Mutating an antibody against an actinomycete carrier protein

The target is a carrier domain-containing protein from Actinomycetes, or possibly one domain of it: MYEVLKDILVSELQVREEDVLPTATREEVGLDSLAVLELATALHERLGIEVQDYELLDAGTLADVARLIAERQPGG

The starting binder is an antibody Fv: VH: DVQLQESGPSLVKPSQTLSLTCSVTGDSISSGVWSWIRKFPGNRLEYMGYVNPWGNTGYNPSLKSRISITRDTSKNQYYLDLNSVTTEDTATYYCANLALVYWGQGTLVTVSA VL: DIVLTQSPATLSVTPGNSVSLSCRASQSVHIILHWYQQKSHESPRLLIKARNRLMSGIPSRFSGSGSGTDFTLSINSVETEDFGMYFCQQSLNGQYTFGGGTKLEIK

Folding the sequences together gives this model.
Amino acid sequence: MYEVLKDILVSELQVREEDVLPTATREEVGLDSLAVLELATALHERLGIEVQDYELLDAGTLADVARLIAERQPGG
Amino acid sequence: DVQLQESGPSLVKPSQTLSLTCSVTGDSISSGVWSWIRKFPGNRLEYMGYVNPWGNTGYNPSLKSRISITRDTSKNQYYLDLNSVTTEDTATYYCANLALVYWGQGTLVTVSA
Amino acid sequence: DIVLTQSPATLSVTPGNSVSLSCRASQSVHIILHWYQQKSHESPRLLIKARNRLMSGIPSRFSGSGSGTDFTLSINSVETEDFGMYFCQQSLNGQYTFGGGTKLEIK
Repeated sequence: MYEVLKDILVSELQVREEDVLPTATREEVGLDSLAVLELATALHERLGIEVQDYELLDAGTLADVARLIAERQPGG
Repeated sequence: DVQLQESGPSLVKPSQTLSLTCSVTGDSISSGVWSWIRKFPGNRLEYMGYVNPWGNTGYNPSLKSRISITRDTSKNQYYLDLNSVTTEDTATYYCANLALVYWGQGTLVTVSA
Repeated sequence: DIVLTQSPATLSVTPGNSVSLSCRASQSVHIILHWYQQKSHESPRLLIKARNRLMSGIPSRFSGSGSGTDFTLSINSVETEDFGMYFCQQSLNGQYTFGGGTKLEIK
């Protein structure tokens, strides 16, 4: 999950690859509320999962976001 | 490069099940999210639903009692089954990835007695 | 459901002139609005993603703008291959809906 998240952040949301670290917060990677909405849309398109923008806003780090994504997978 | 091709009958009788196949080449369907869209006479497009990498689906609420989307990763194909069709289901059916970047050519299905 | 209303239904233009196509959403979709072209007997082709991101291989005479409820696809100096149907589509919260289309035809 983390590698899919990283690819979306870098390729679609224009986050610098060197800034994408598991310990980084959304603020540290420059994700405002609009970018988080784009992230939720990209996760749906890439993985077919439904994650709300407010859930992504509430995650502490990118590792926490990856954990949230993994929990939304079937059987997970 | 990814290519999608719809196949199936062009004519289906009312009350039967419309069954279509999408054959995908150039990528494995096991890691993608794959969808069906239809275009009615008069150019109205309707999103129908998807199947994700774990085999789970998301359907348009207007269809969810009648629609089934499944896949066979060994054949690199995914399928549409639409139950209890009426003449209002006459449309061109497209397979596509969920991002709607890759589309098949479309297949016209007519529902007629 | 989010309804997308496209206008005009038909737009006649002489090649070389510029046009703007409108898409209005019944509620805000922020920037999560996309534009497709569909020519006769072809499948739809994604032109613009997320209001203004031009897809690879799409000519630079296409551009998109807008946010919230009002969106515009602009075509500078229309070429003969541009004639066909144009659709907007929103994907906010995974609830895909399409506009009714604008037909771009030769004047």

Residues are numbered sequentially along each chain rather than by an antibody convention. All structures and effects described here come from computational prediction, not measurement.

The site is a helical stretch of the target and its neighboring loops. Light-chain His30, Ile31 and Ile32 cover target Leu34, Leu37, Glu38 and Thr41. Heavy-chain Leu98 and Ala99 and light-chain Tyr96 surround target His44 and Glu45, and the glutamate forms a salt bridge with light-chain Lys49. Heavy-chain Tyr50 and Asn52 hydrogen-bond to the backbone of target Gly48, while heavy-chain Trp54 rests on target Met1, Leu47, Gln73 and Pro74. This design is the current lead until a trial surpasses it.

For the heavy-chain Pro53Leu + light-chain Ile31His variant, the predicted affinity improves. In CDR-H2, leucine settles against target Leu47, which proline only grazes. In CDR-L1, histidine keeps isoleucine's contacts with target Leu34 and Glu38, reaches Leu37, and hydrogen-bonds to Glu38, as a hydrocarbon side chain cannot. Light-chain Ile32 loses target Thr41. Either mutation could explain the gain, and both are carried forward.

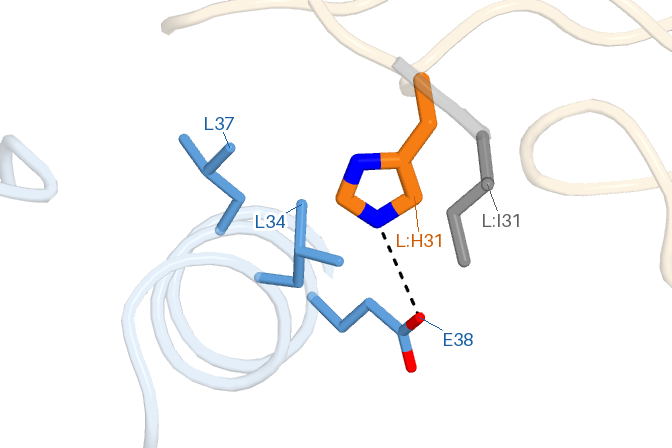
Light-chain Ile31His with target Leu34, Leu37 and Glu38, showing the old side chain in gray, the new in orange and the target in blue. In every panel, a dashed line is a polar contact in that particular model; the text follows the consensus of the predictions, so the two can differ.

Seemingly, the heavy-chain Asn56Ala variant's computed affinity is higher than that of the current lead. Asparagine skims target Pro74 and Gly75, whereas alanine sits against Pro74. A small methyl group probably fits beside this loop more easily than a polar amide. Ala56 joins the current lead.

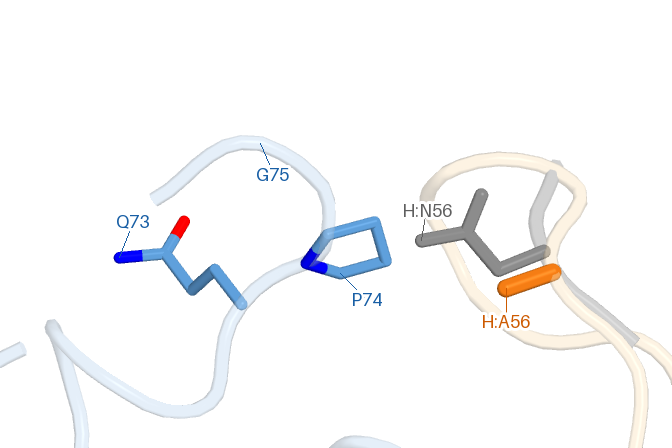
Heavy-chain Asn56Ala beside target Gln73, Pro74 and Gly75.

With heavy-chain Ser31Tyr + light-chain His31Ile + Asn93Ser + Gly94Ser, the binder is predicted to hold the target far less firmly. Heavy-chain position 31 makes no lasting contact either way. In the light chain, Ile31 gives up target Leu37 and the Glu38 hydrogen bond, Ser93 loses a faint contact with target Gln52, and Ser94 meets target His44 and hydrogen-bonds to Glu50. Losing histidine or the flexible glycine may outweigh that new bond. The current lead stands.

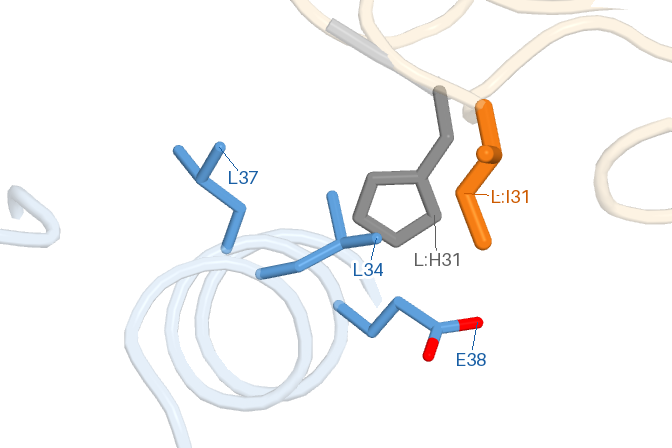
Light-chain His31Ile beside target Leu34, Leu37 and Glu38.

For the heavy-chain Val33Pro + Leu98Asn variant, the modelled affinity declines. Proline adds target Arg46 to valine's contacts with Leu47 and Gly48. In CDR-H3, asparagine exchanges packing against target His44 and Glu45 for hydrogen bonds to the His44 backbone and side chain. Heavy-chain Tyr50 and light-chain Tyr96 also gain hydrogen bonds, so the contacts do not readily explain the decline. The pair is set aside.

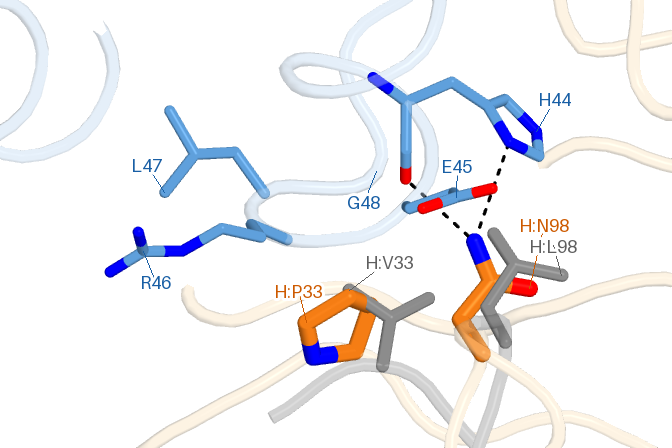
Heavy-chain Val33Pro + Leu98Asn along target His44 through Gly48.

The heavy-chain Leu98Val + Ala99Gly variant's predicted affinity is lower than the current lead's. Valine still meets target His44 and Glu45, but glycine, lacking alanine's methyl group, scarcely reaches Glu45. Thinner packing or a looser CDR-H3 may cost more than new hydrogen bonds elsewhere, to target Glu50 and Gln52, return. Neither mutation is kept.

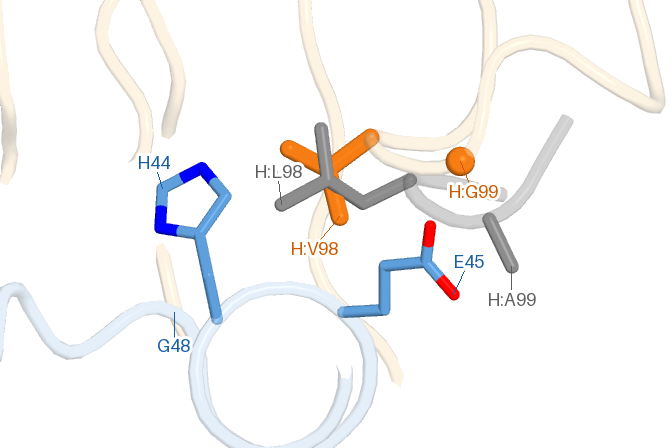
Heavy-chain Leu98Val + Ala99Gly near target His44, Glu45 and Gly48.

With light-chain Arg53Lys + Ser91Asp, the binder is expected to grip much less firmly. In the current lead, which is retained, Arg53 hydrogen-bonds to the backbone of target Glu12 and Ser91 brushes target Thr41. The variant cannot be placed reliably, so its contacts are unknown. Aspartate may be repelled by target Glu45, and lysine may not reproduce arginine's bond.

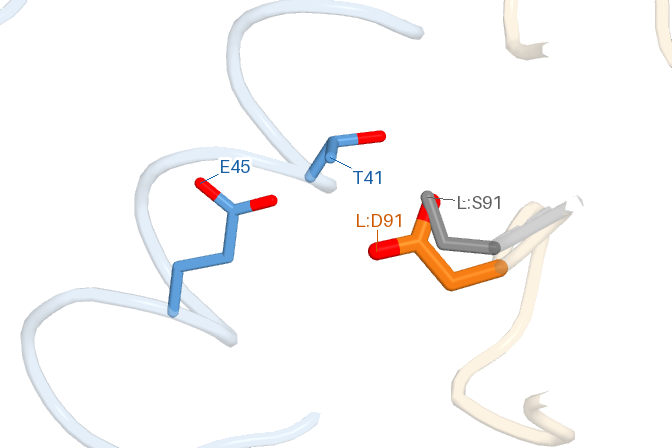
Light-chain Ser91Asp, overlaid on the earlier design's pose, with target Thr41 and Glu45.

For the light-chain Ser91Gly + Asn93Glu variant, the computed affinity declines sharply. The original residues make only glancing contacts with target Thr41 and Gln52, and no dependable pose emerges to explain the loss. Glycine might loosen CDR-L3, while glutamate brings negative charge toward an already acidic surface. Both are discarded.

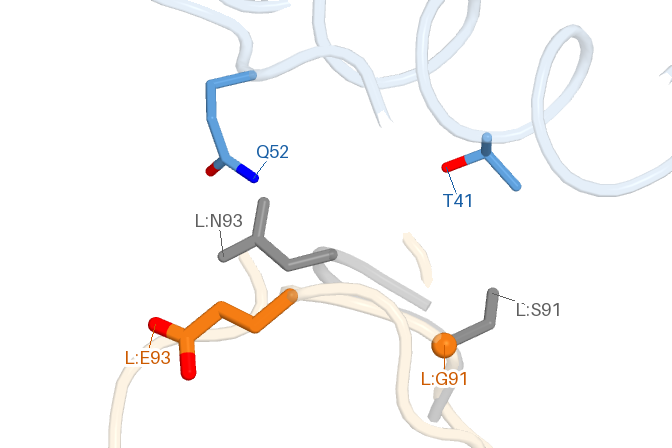
Light-chain Ser91Gly + Asn93Glu, overlaid on the earlier design's pose, with target Thr41 and Gln52.

The next trial combines heavy-chain Trp54His + Ala56Tyr + Leu98Gln + light-chain Ser91His, and its predicted affinity is far lower. It shrinks the broad ring covering target Met1, Leu47, Gln73 and Pro74, puts a polar group where leucine meets His44 and Glu45, and enlarges two small residues facing Pro74 and Thr41. Lost packing and crowding are both plausible, but the variant's placement is uncertain. The current lead is unchanged.

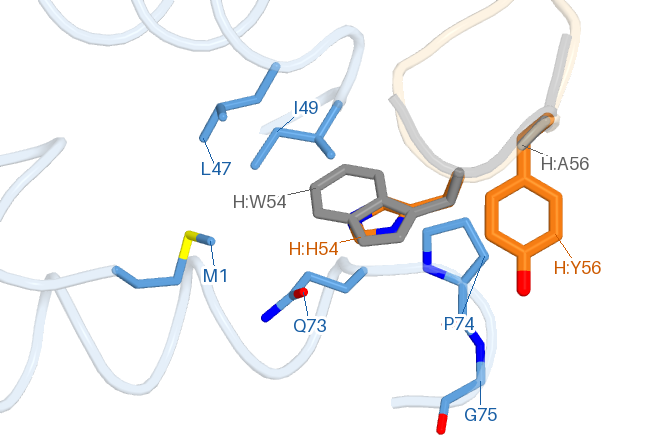
Heavy-chain Trp54His + Ala56Tyr, overlaid on the earlier design's pose, near target Met1, Leu47, Gln73 and Pro74.

With light-chain His31Tyr + Gly94Ile, the modelled hold on the target is much weaker. Tyrosine replaces the histidine bonded to target Glu38, and isoleucine puts a branched side chain where glycine just reaches target His44. Either may be too bulky, although there is no trustworthy pose to confirm this. Neither is adopted.

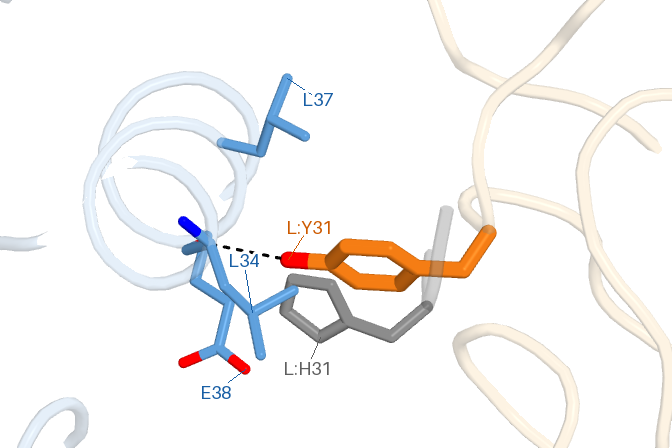
Light-chain His31Tyr with target Leu34, Leu37 and Glu38.

For the heavy-chain Val33Pro + Ala56Gly variant, the predicted affinity improves. Proline again spans target Arg46, Leu47 and Gly48, while glycine eases away from Pro74 and only skims that loop. Heavy-chain Tyr50 gains a hydrogen bond to target Glu50, and light-chain Asn93 one to Gln52. Heavy-chain Trp54 loses target Pro74, and light-chain Ile32 loses Leu37. Proline's wider contact or glycine's small size may be responsible, and both enter the current lead.

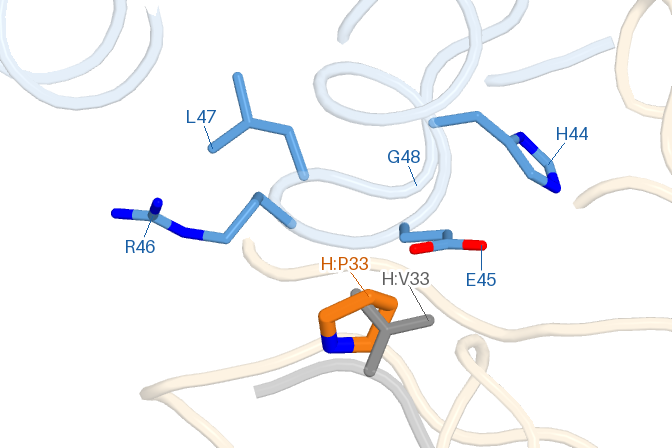
Heavy-chain Val33Pro along target His44 through Gly48.

Seemingly, the heavy-chain Gly56Thr variant's computed affinity is far lower than the current lead's. Glycine lies lightly against target Gln73, Pro74 and Gly75, but with threonine no convincing complex is found. This lone mutation suggests that a branched side chain crowds the target or strains the CDR-H2 turn. Glycine stays.

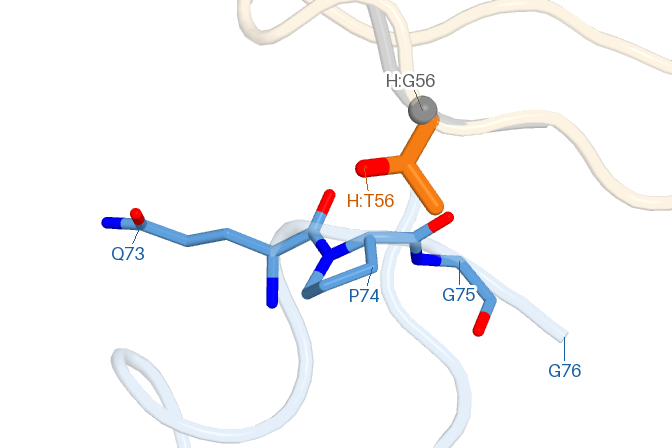
Heavy-chain Gly56Thr, overlaid on the earlier design's pose, with target Gln73 through Gly76.

With heavy-chain Tyr50Leu + Leu98Asn + light-chain Leu92Ile + Asn93Met, the binder is predicted to hold the target more firmly. Leu50 keeps contact with target His44 and Gly48 but forfeits tyrosine's hydrogen bonds to Gly48 and Glu50, while Asn98 bonds to the His44 backbone and side chain. Ile92 closes in on target Leu37. The long, flexible Met93 trades a hydrogen bond to target Gln52 for packing across Ala40, Gln52 and Asp53, and its backbone bonds to Thr41. All four are carried forward. Leu98Asn also belongs to an earlier unfavorable pair, so its own contribution is unresolved.

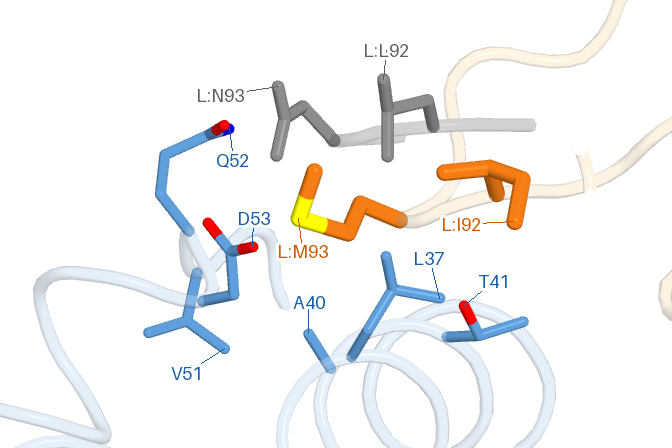
Light-chain Leu92Ile + Asn93Met among target Leu37, Ala40, Thr41, Val51, Gln52 and Asp53.

For the light-chain Ile92Leu + Gly94Leu variant, the expected affinity falls steeply. Residue 92 leaves target Leu37 and bonds through its backbone to His44. Leu94 spreads over target His44, Gly48, Ile49 and Glu50, but heavy-chain Leu50 loses its packing against His44, and heavy-chain Asn98 a hydrogen bond to it. The added bulk appears to displace existing interactions, and the pair is dropped.

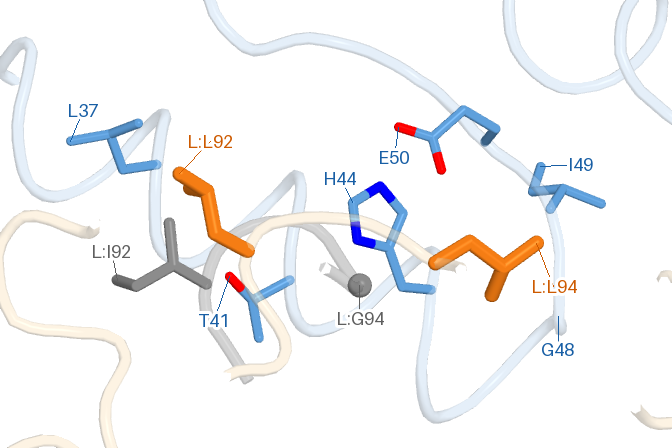
Light-chain Ile92Leu + Gly94Leu among target Leu37, Thr41, His44 and Gly48 through Glu50.

The heavy-chain Leu53Val variant's predicted affinity is about the same as the current lead's. The shorter valine only brushes target Arg46 and Leu47, so leucine's closer fit against Leu47 seems to matter little here. Leucine remains.

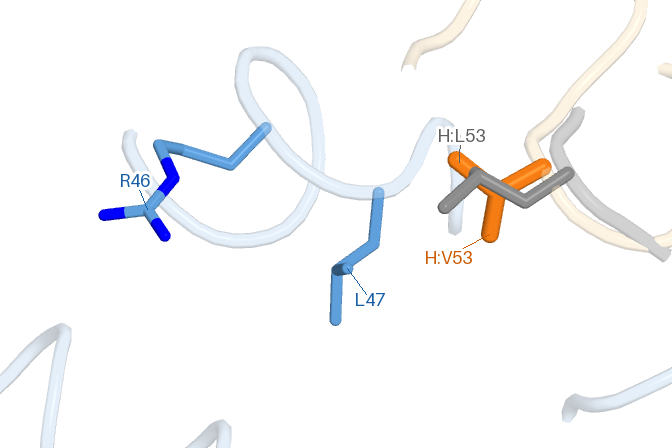
Heavy-chain Leu53Val beside target Arg46 and Leu47.

With heavy-chain Gly56Asn + light-chain Tyr96Arg, the computed hold is far weaker. Asparagine lies closer to target Pro74 than glycine does, and arginine, like tyrosine, rests on target His44. Heavy-chain Asn98 swaps its bond to the His44 side chain for one to the target Glu45 backbone. A charge in place of the aromatic ring, or bulk at position 56, could be the cause. Neither is kept.

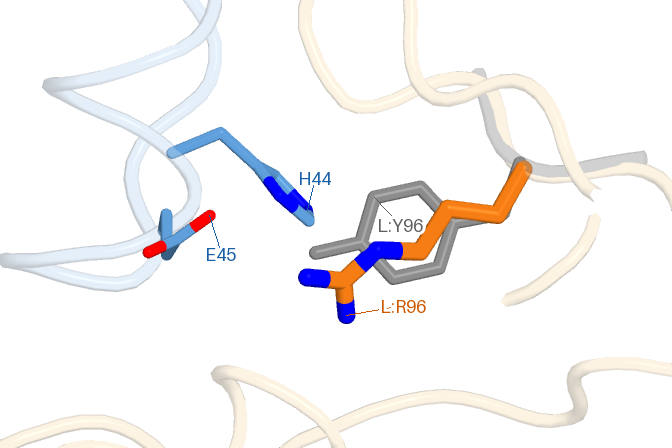
Light-chain Tyr96Arg beside target His44 and Glu45.

For the heavy-chain Ala99Lys variant, the modelled affinity holds roughly steady. Lysine touches target Glu45 as alanine does, but forms no salt bridge, perhaps because light-chain Lys49 already supplies one. The current lead keeps alanine.

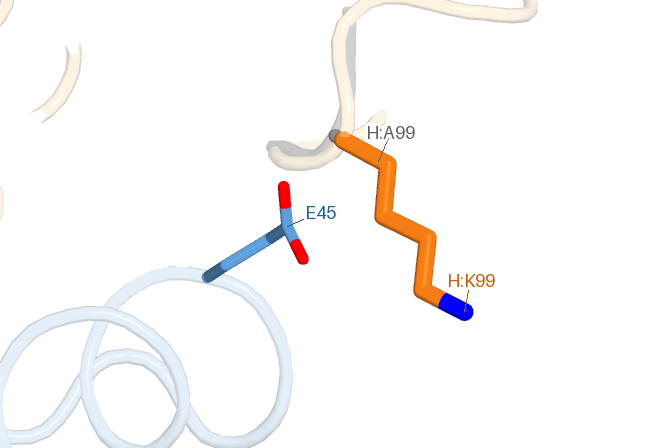
Heavy-chain Ala99Lys beside target Glu45.

The heavy-chain Pro33Val + Leu53Ile + Gly56Ser + light-chain His31Ile variant's predicted affinity is far lower than the current lead's. The antibody shifts on the target. Heavy-chain residues 33 and 53 leave the region of target Leu47 for Leu37 and Thr41, and Ser56 finds no steady partner. Light-chain Ile31 moves to target Gly30, without the Glu38 hydrogen bond. Changing both ends of the interface may unseat it, though no single mutation can be blamed. None is adopted.

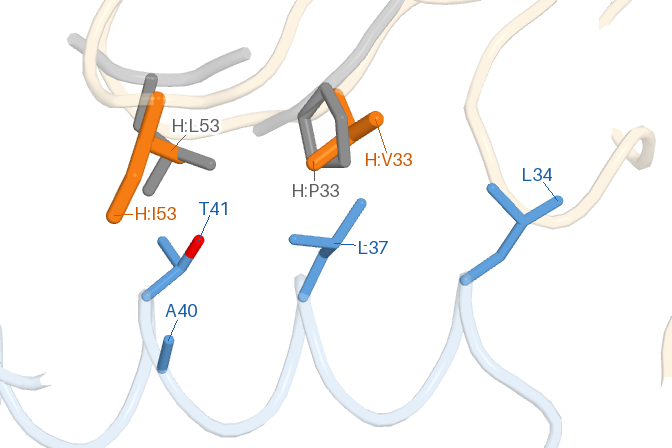
Heavy-chain Pro33Val + Leu53Ile, with the old binder overlaid on the new pose, near target Leu34, Leu37, Ala40 and Thr41.

The best design therefore carries heavy-chain Val33Pro + Tyr50Leu + Pro53Leu + Asn56Gly + Leu98Asn and light-chain Ile31His + Leu92Ile + Asn93Met. Its interface is modelled with confidence, and its predicted binding is far better than the starting design's.

Its sequence is: VH: DVQLQESGPSLVKPSQTLSLTCSVTGDSISSGPWSWIRKFPGNRLEYMGLVNLWGGTGYNPSLKSRISITRDTSKNQYYLDLNSVTTEDTATYYCANNALVYWGQGTLVTVSA VL: DIVLTQSPATLSVTPGNSVSLSCRASQSVHHILHWYQQKSHESPRLLIKARNRLMSGIPSRFSGSGSGTDFTLSINSVETEDFGMYFCQQSIMGQYTFGGGTKLEIK

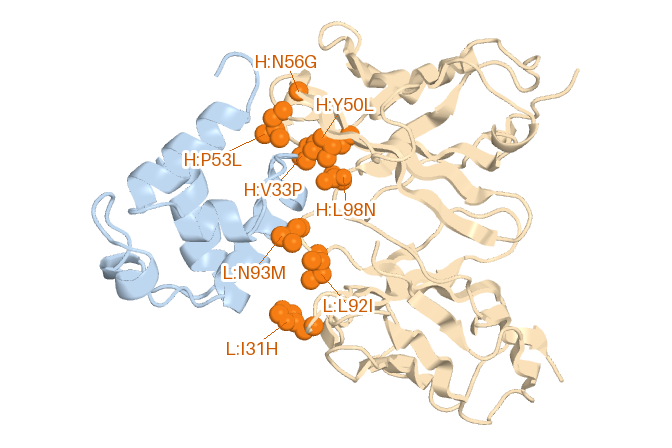
The whole final complex, with the target pale blue, the binder pale orange and side chains that differ from the start as orange spheres.

The predictions favor a binder that combines nonpolar packing with a few well-placed polar partners. At one end of the site, light-chain His31 hydrogen-bonds to target Glu38, while light-chain His30 and Ile92 cover target Leu34 and Leu37. Light-chain Met93 stretches across target Ala40, Gln52 and Asp53. In the middle, target His44 takes packing from heavy-chain Leu50 and light-chain Tyr96 and hydrogen bonds from heavy-chain Asn98, and target Glu45 pairs with light-chain Lys49. At the other end, heavy-chain Pro33 and the large aromatic Trp54 cover the patch around target Leu47, and the amide of heavy-chain Asn52 bonds to the target Gly48 backbone. Most of these choices are supported only as a group.

The clearest single preference is for a very small residue, glycine or alanine, at heavy-chain 56. Heavy-chain 53 tolerates valine and heavy-chain 99 tolerates lysine. The predictions disfavor threonine at heavy-chain 56, as well as combinations that replace light-chain His31, Ser91 or Tyr96, enlarge light-chain Gly94, or add acidic residues to CDR-L3. Extra contacts bring no predicted benefit where they displace the network around target His44.